Student: The target is a DUF4402 domain-containing protein from Prosthecochloris.

Target sequence: MNRKLVAFSFLASLMAFGSEASAATGTANATATIITPLAIEKSASATNGGDLAFGLIVPGTGGTVTVANNGARSTTGGAVAVSNSLYTHSTAVFNVTGTAQSQLTITLPADGSVSIGNGSETMAVNDFARDGSVGAFALDGSGEASFRVGATLTVAEDQDPGDYTGTFDVTVAYN

Starting minibinder: QFVMTDEDKAAFREFRRVFKEKYSPYDQILDILEDELLYGNGDLSDEQKEAIFESLEREYKKLEAQ

This is the structural model for those sequences.
Amino acid sequence: MNRKLVAFSFLASLMAFGSEASAATGTANATATIITPLAIEKSASATNGGDLAFGLIVPGTGGTVTVANNGARSTTGGAVAVSNSLYTHSTAVFNVTGTAQSQLTITLPADGSVSIGNGSETMAVNDFARDGSVGAFALDGSGEASFRVGATLTVAEDQDPGDYTGTFDVTVAYN
Amino acid sequence: QFVMTDEDKAAFREFRRVFKEKYSPYDQILDILEDELLYGNGDLSDEQKEAIFESLEREYKKLEAQ
Repeated sequence: MNRKLVAFSFLASLMAFGSEASAATGTANATATIITPLAIEKSASATNGGDLAFGLIVPGTGGTVTVANNGARSTTGGAVAVSNSLYTHSTAVFNVTGTAQSQLTITLPADGSVSIGNGSETMAVNDFARDGSVGAFALDGSGEASFRVGATLTVAEDQDPGDYTGTFDVTVAYN
Repeated sequence: QFVMTDEDKAAFREFRRVFKEKYSPYDQILDILEDELLYGNGDLSDEQKEAIFESLEREYKKLEAQ
């Protein structure tokens, strides 16, 4: 029988005699990344409230009306665009906010995806184009940017009269 | 050269009478078009003015047939 465990009492006293707690320090980095939510809105202060508007059009024998991304209007074929102060033409105008100096991708509607209508007839809207550099687009030092969007309206011979309306989407994303 | 004759002016007045009953904004639009056809500021060619008048005449005939 190992009853000589009483020797543990004097060994325990000897072990309690000069023990030191030791401390060890580890260091780790902490990181976080905060992003600004990306937002796009039509410019309410722009001409026609930032809407894409082709103006007053007489269909004639049919053709196209283009509002270019710089705001210039032109026609092809027999369609006639009539300049006036009541039915003004304009590009769409969009304002973007987000993280300063970030690069964005802007996606415009694909051909064949947009039309405007008067309740009974429609006209196709194609060849969407924005101003600014081709490809990459960047927010400024304040996290802001603006761009214009033009397109081409196809007008049929004998297109019915009326106010033609519709919507189109523009998408922005961080690169 | 496009010039509205007295007959053309009378036809345009009949267009206005018929169009006003069908389409509420037509009075304002027809004022714009009549001014361009009669006086013109040089923005439209004679061919374009003729196309406007002929387009209105075709629309008039469509409305008269209803």

Tutor: All structures and binding effects here are computer predictions, not laboratory measurements.

Student: The first round is Leu33→Glu, in binder helix 2, where leucine rests against the target's Val58 and Val82. What happens?

Tutor: It scores far below the starting design, our reference, with no reliable binding pose. Burying a charge against valines is probably costly.

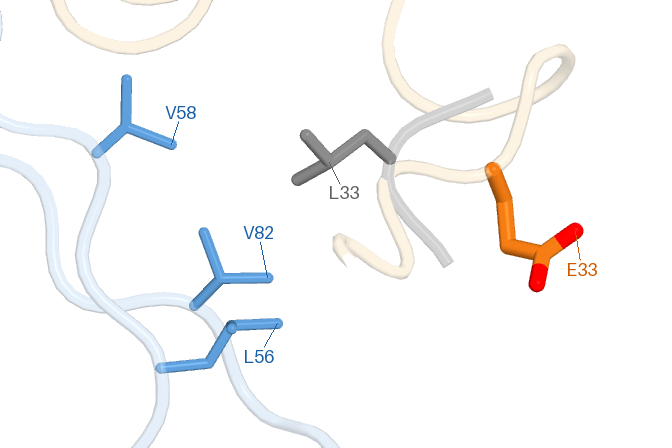
Leu33→Glu near target Leu56, Val58 and Val82, with the old side chain gray, the new orange and target residues blue. Here and below, any dashes link polar atoms that lie close in one sampled model; the text goes by what most predictions agree on, which may be fewer bonds.

Student: Next come Ile32→Tyr, Arg58→Met and Glu59→Leu. On the target, Ile32 touches Leu56, Asn84, Leu86 and Tyr87; Arg58 hydrogen-bonds to Gly60's backbone and salt-bridges Asp158; Glu59 lies against Pro161, near Asp160.

Tutor: Together they come out far behind in the prediction. No convincing complex forms. Crowding at 32 or the lost salt bridge could contribute, but their effects can't be separated.

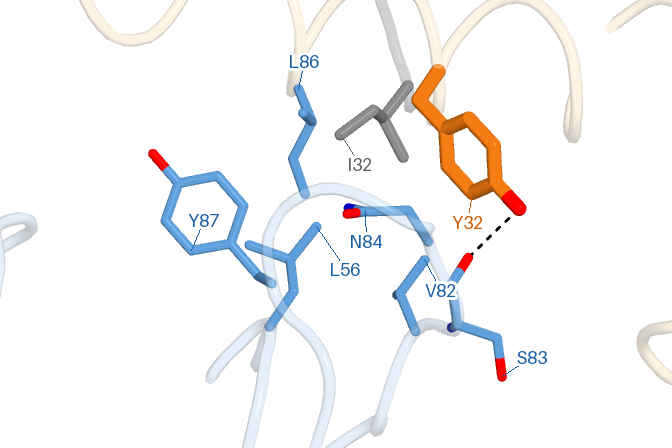
Ile32→Tyr among target Leu56, Asn84, Leu86 and Tyr87.

Student: And Ile29→Tyr? That helix 2 isoleucine meets the target's Leu56 and Tyr87.

Tutor: It is computed to be strongly unfavorable. Tyrosine keeps those partners, but binder Gln28 leaves target Leu86, suggesting that the bulky ring displaces the helix.

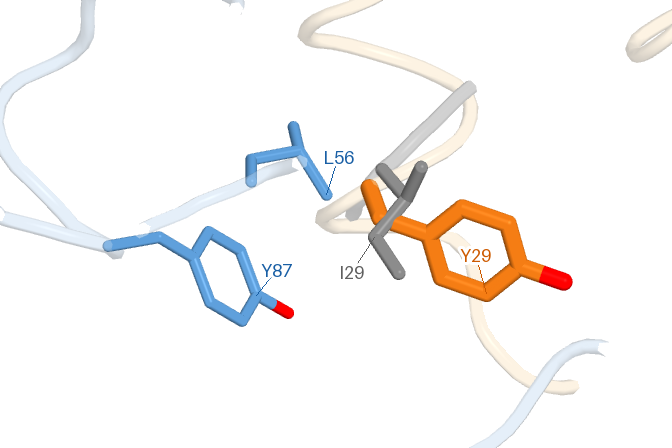
Ile29→Tyr beside target Leu56 and Tyr87.

Student: What about Leu33→Met, Leu44→Asn and Arg58→His? Leu33 covers the target's Val58 and Val82, loop residue Leu44 touches its Val80, and Arg58 holds its Gly60 and Asp158.

Tutor: This variant scores far below the reference and finds no dependable pose. Hydrophobic packing and charge pairing may both suffer.

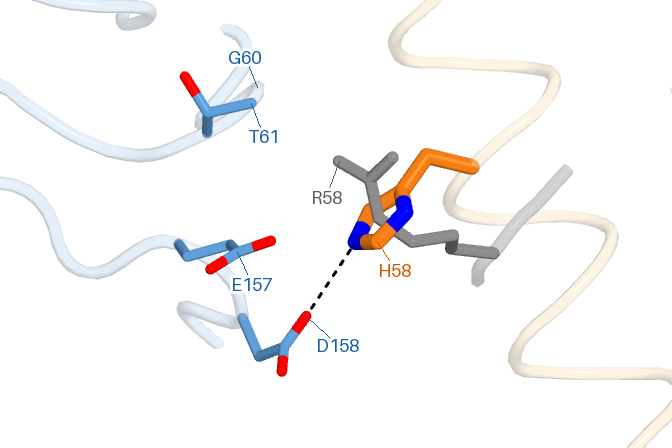
Arg58→His near target Gly60, Thr61 and Asp158.

Student: Suppose Arg58→His comes alone, at that helix 3 link to the target's Gly60 and Asp158?

Tutor: It comes out behind in the prediction. Histidine hydrogen-bonds to Asp158 but loses the salt bridge and the backbone bond, probably because it is shorter and mostly neutral. The drop is smaller than last round's, so the other changes apparently cost something too.

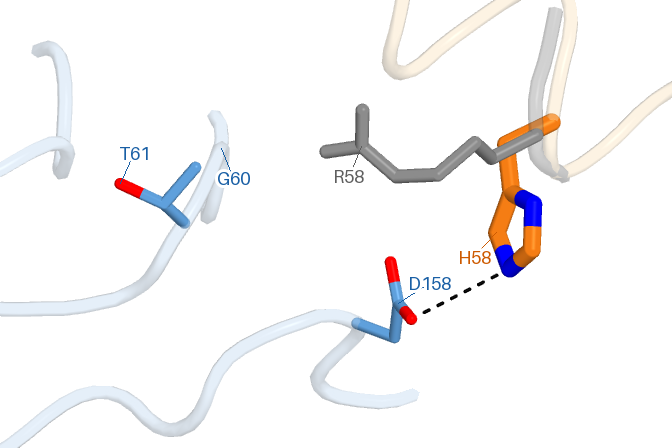
Arg58→His with target Gly60, Thr61 and Asp158.

Student: Now Ile32→Gly, Arg58→Leu and Lys62→Asn. Ile32 sits by the target's Leu56 and Tyr87, while Arg58 and Lys62 pair with its Asp158 and Asp160.

Tutor: The set is computed to be highly unfavorable, and its placement is uncertain. Glycine offers no side chain for packing and both positive charges disappear; any of these losses might matter.

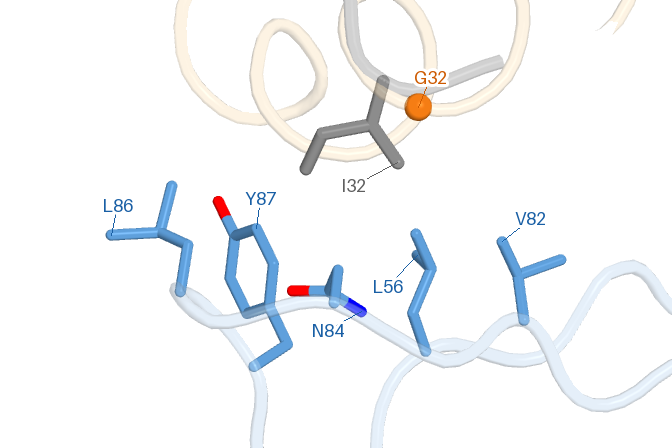
Ile32→Gly laid onto the earlier pose, near target Leu56, Asn84, Leu86 and Tyr87.

Student: How do Gln28→Tyr, Ile32→Thr and Gln48→Met fare? Gln28 touches target Leu86, Ile32 fills the neighboring patch, and Gln48, in helix 3, meets target Val80.

Tutor: They score far below the reference. Tyr28 packs against and hydrogen-bonds to target Tyr87, and Met48 keeps Val80. Thr32 gains a hydrogen bond to target Asn84 but loses Leu86 and Tyr87. New polar bonds may not repay lost hydrophobic packing, though no change is isolated.

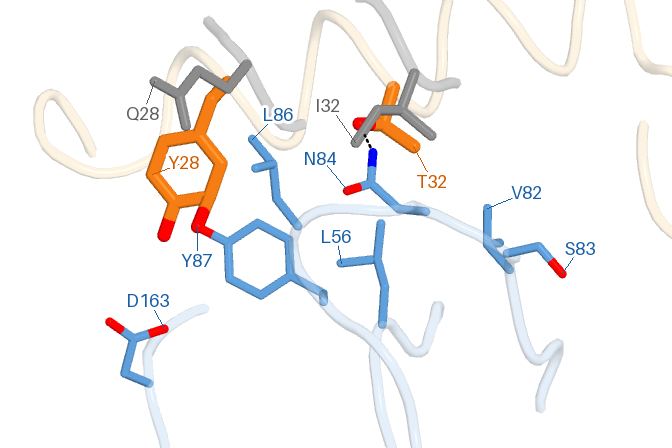
Ile32→Thr and Gln28→Tyr near target Leu56, Asn84, Leu86 and Tyr87.

Student: What of Tyr26→Val, in the binder loop lying against target Pro161?

Tutor: The prediction puts it far behind, without a trustworthy pose. Perhaps valine is too short to reach the proline, or its early branching disturbs the loop.

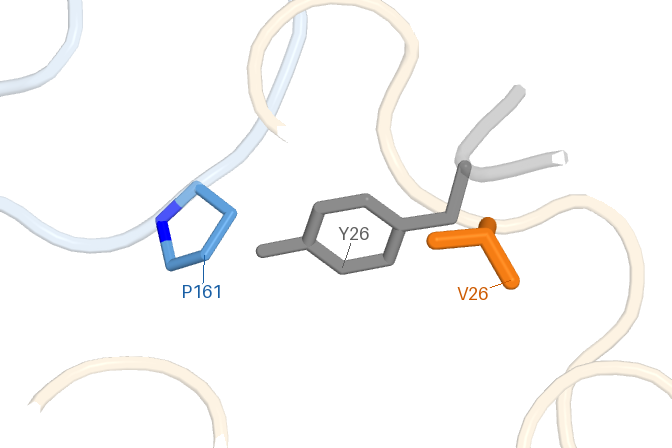
Tyr26→Val laid onto the earlier pose, beside target Pro161.

Student: And Glu59→Leu by itself? This helix 3 glutamate touches target Pro161, close to Asp160.

Tutor: That is computed to be favorable and becomes the reference. Leucine still packs against Pro161, and likely helps by removing repulsion from Asp160 while offering the proline a nonpolar surface. The second round's other changes evidently masked this benefit.

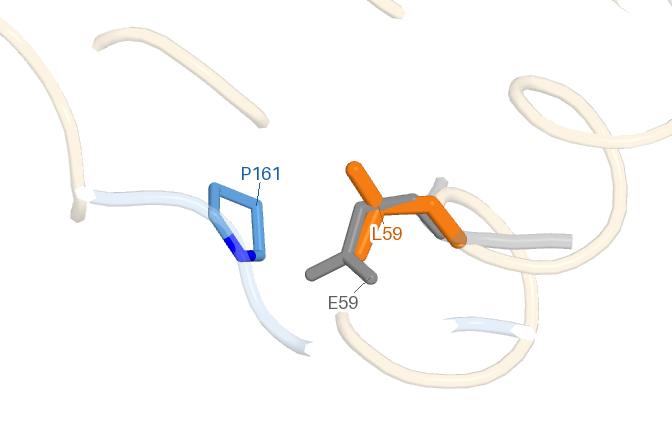
Glu59→Leu against target Pro161.

Student: Onto that go Asp27→Gly, Ala51→Arg and Ile52→Val. Asp27 has no lasting target contact, Ala51 grazes target Val80, and Ile52 sits on target Val58 and Val80.

Tutor: They come out far behind in the prediction. Arg51 packs against Val80 and hydrogen-bonds to target Gly77's backbone, Val52 keeps both valines, and Gly27 stays clear. These contacts don't explain the drop; glycine might destabilize helix 2.

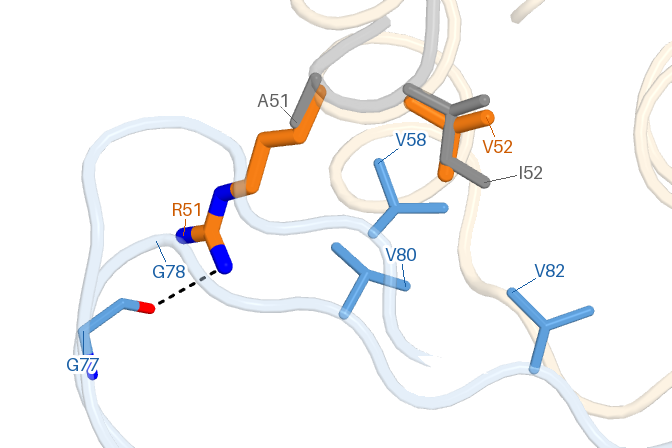
Ile52→Val and Ala51→Arg near target Val58, Gly77 and Val80.

Student: What does Gln28→Lys do, where glutamine leans on target Leu86?

Tutor: It scores below the reference. Lysine keeps the same contact, so the cause is unclear, though its charge may suit that nonpolar neighbor poorly.

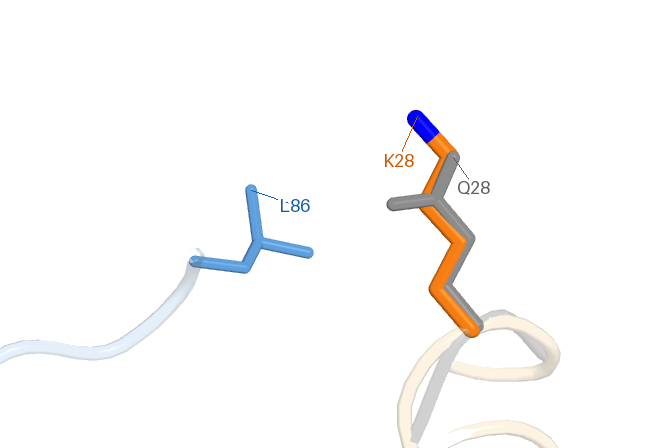
Gln28→Lys beside target Leu86.

Student: Then Lys20→Ser, Ile29→Gln and Ile52→Val? Lys20, in helix 1, has no regular target partner. Ile29 touches the target's Leu56 and Tyr87, and Ile52 its Val58 and Val80.

Tutor: This combination comes out ahead in the prediction and is the new reference. Gln29 keeps its packing and adds a hydrogen bond to Tyr87, which binder Gln28 now also touches and hydrogen-bonds to. Val52 retains its partners, and Ser20 makes no steady contact. Binder Asp43 gains target Ser83, while binder Gln48 leaves Val80. Slender, polar glutamines plausibly suit the tyrosine, but credit belongs to the whole set.

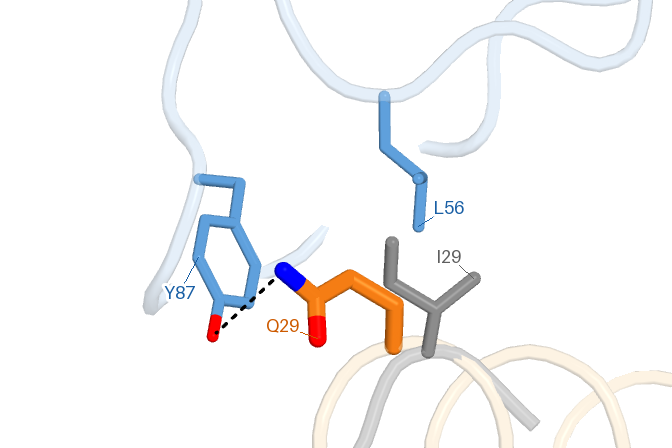
Ile29→Gln beside target Leu56 and Tyr87.

Student: How about Leu33→Tyr, over the target's Val58 and Val82?

Tutor: The change is computed to be very unfavorable. Tyrosine trades Val82 for target Leu56, and both binder glutamines lose their hydrogen bonds to target Tyr87. The ring probably needs more room and shifts helix 2.

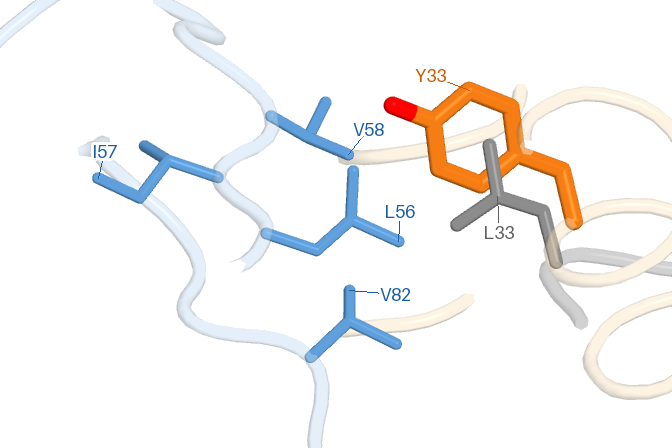
Leu33→Tyr near target Leu56, Val58 and Val82.

Student: And Tyr23→Met, another binder loop residue touching target Pro161?

Tutor: It falls behind in the prediction. Methionine makes no stable contact, and binder Phe19 also loses Pro161. Binder Tyr26 moves from target Asp163 to the proline, and binder Leu33 picks up target Leu56. The ring at 23 seems to organize this corner.

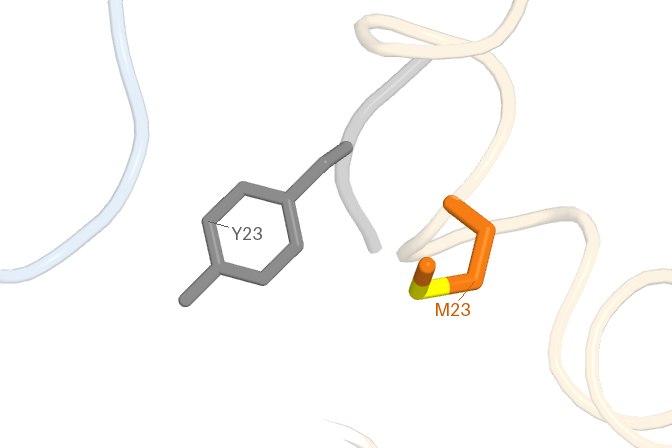
Tyr23→Met, with the old binder laid onto the new pose and no target residue close enough to draw.

Student: What about Tyr26→Leu? In the reference, Tyr26 lies against target Gly162 and Asp163, hydrogen-bonding to the latter's backbone.

Tutor: It scores about level, so the reference stays. Leucine contacts target Pro161 instead, while binder Phe19 loses that proline and binder Asp43 loses target Ser83. Leucine's reach may compensate where valine's could not, although valine was tried on an earlier design.

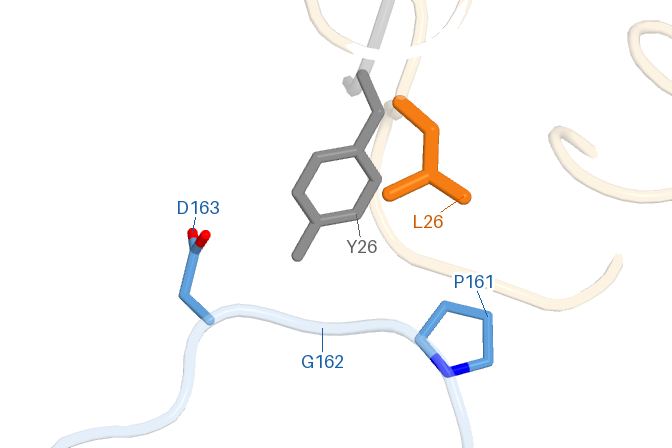
Tyr26→Leu near target Pro161, Gly162 and Asp163.

Student: Which design is best overall?

Tutor: The one carrying Lys20→Ser, Ile29→Gln, Ile52→Val and Glu59→Leu. It scores far above the start, with a confidently predicted interface.

Its sequence: QFVMTDEDKAAFREFRRVFSEKYSPYDQQLDILEDELLYGNGDLSDEQKEAVFESLERLYKKLEAQ

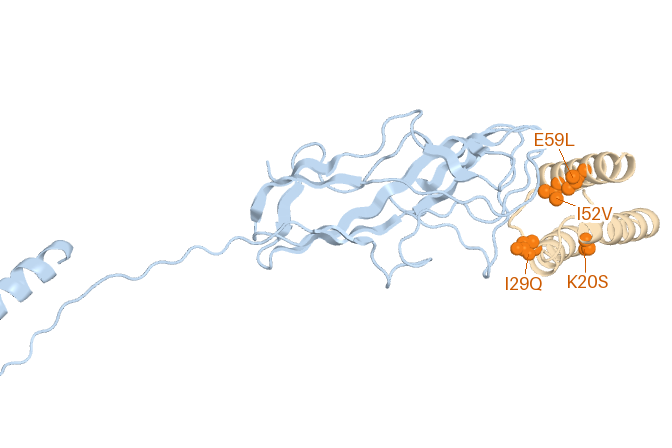
The final complex, with the target pale blue, the binder pale orange and side chains differing from the start as orange spheres.

Student: So what does this target want from a binder?

Tutor: The predictions favor medium-sized hydrophobic side chains, the binder's Ile32, Leu33, Leu44 and Val52, over the target's Leu56, Val58, Val80 and Val82. Evidence is most direct at 33, since the others changed only in combinations. Binder glutamines at 28 and 29 supply hydrogen bonds to target Tyr87.

Around target Pro161, the predictions favor binder Phe19, Tyr23 and Leu59, with tyrosine or leucine nearby at 26. Binder Ser55 and Arg58 hydrogen-bond to target Gly60's backbone, and long, positive Arg58 and Lys62 pair with target Asp158 and Asp160.

On the binder, they argue against tyrosine at 29 or 33, negative charge at 33 or 59, lysine at 28, valine at 26, methionine at 23 and histidine at 58.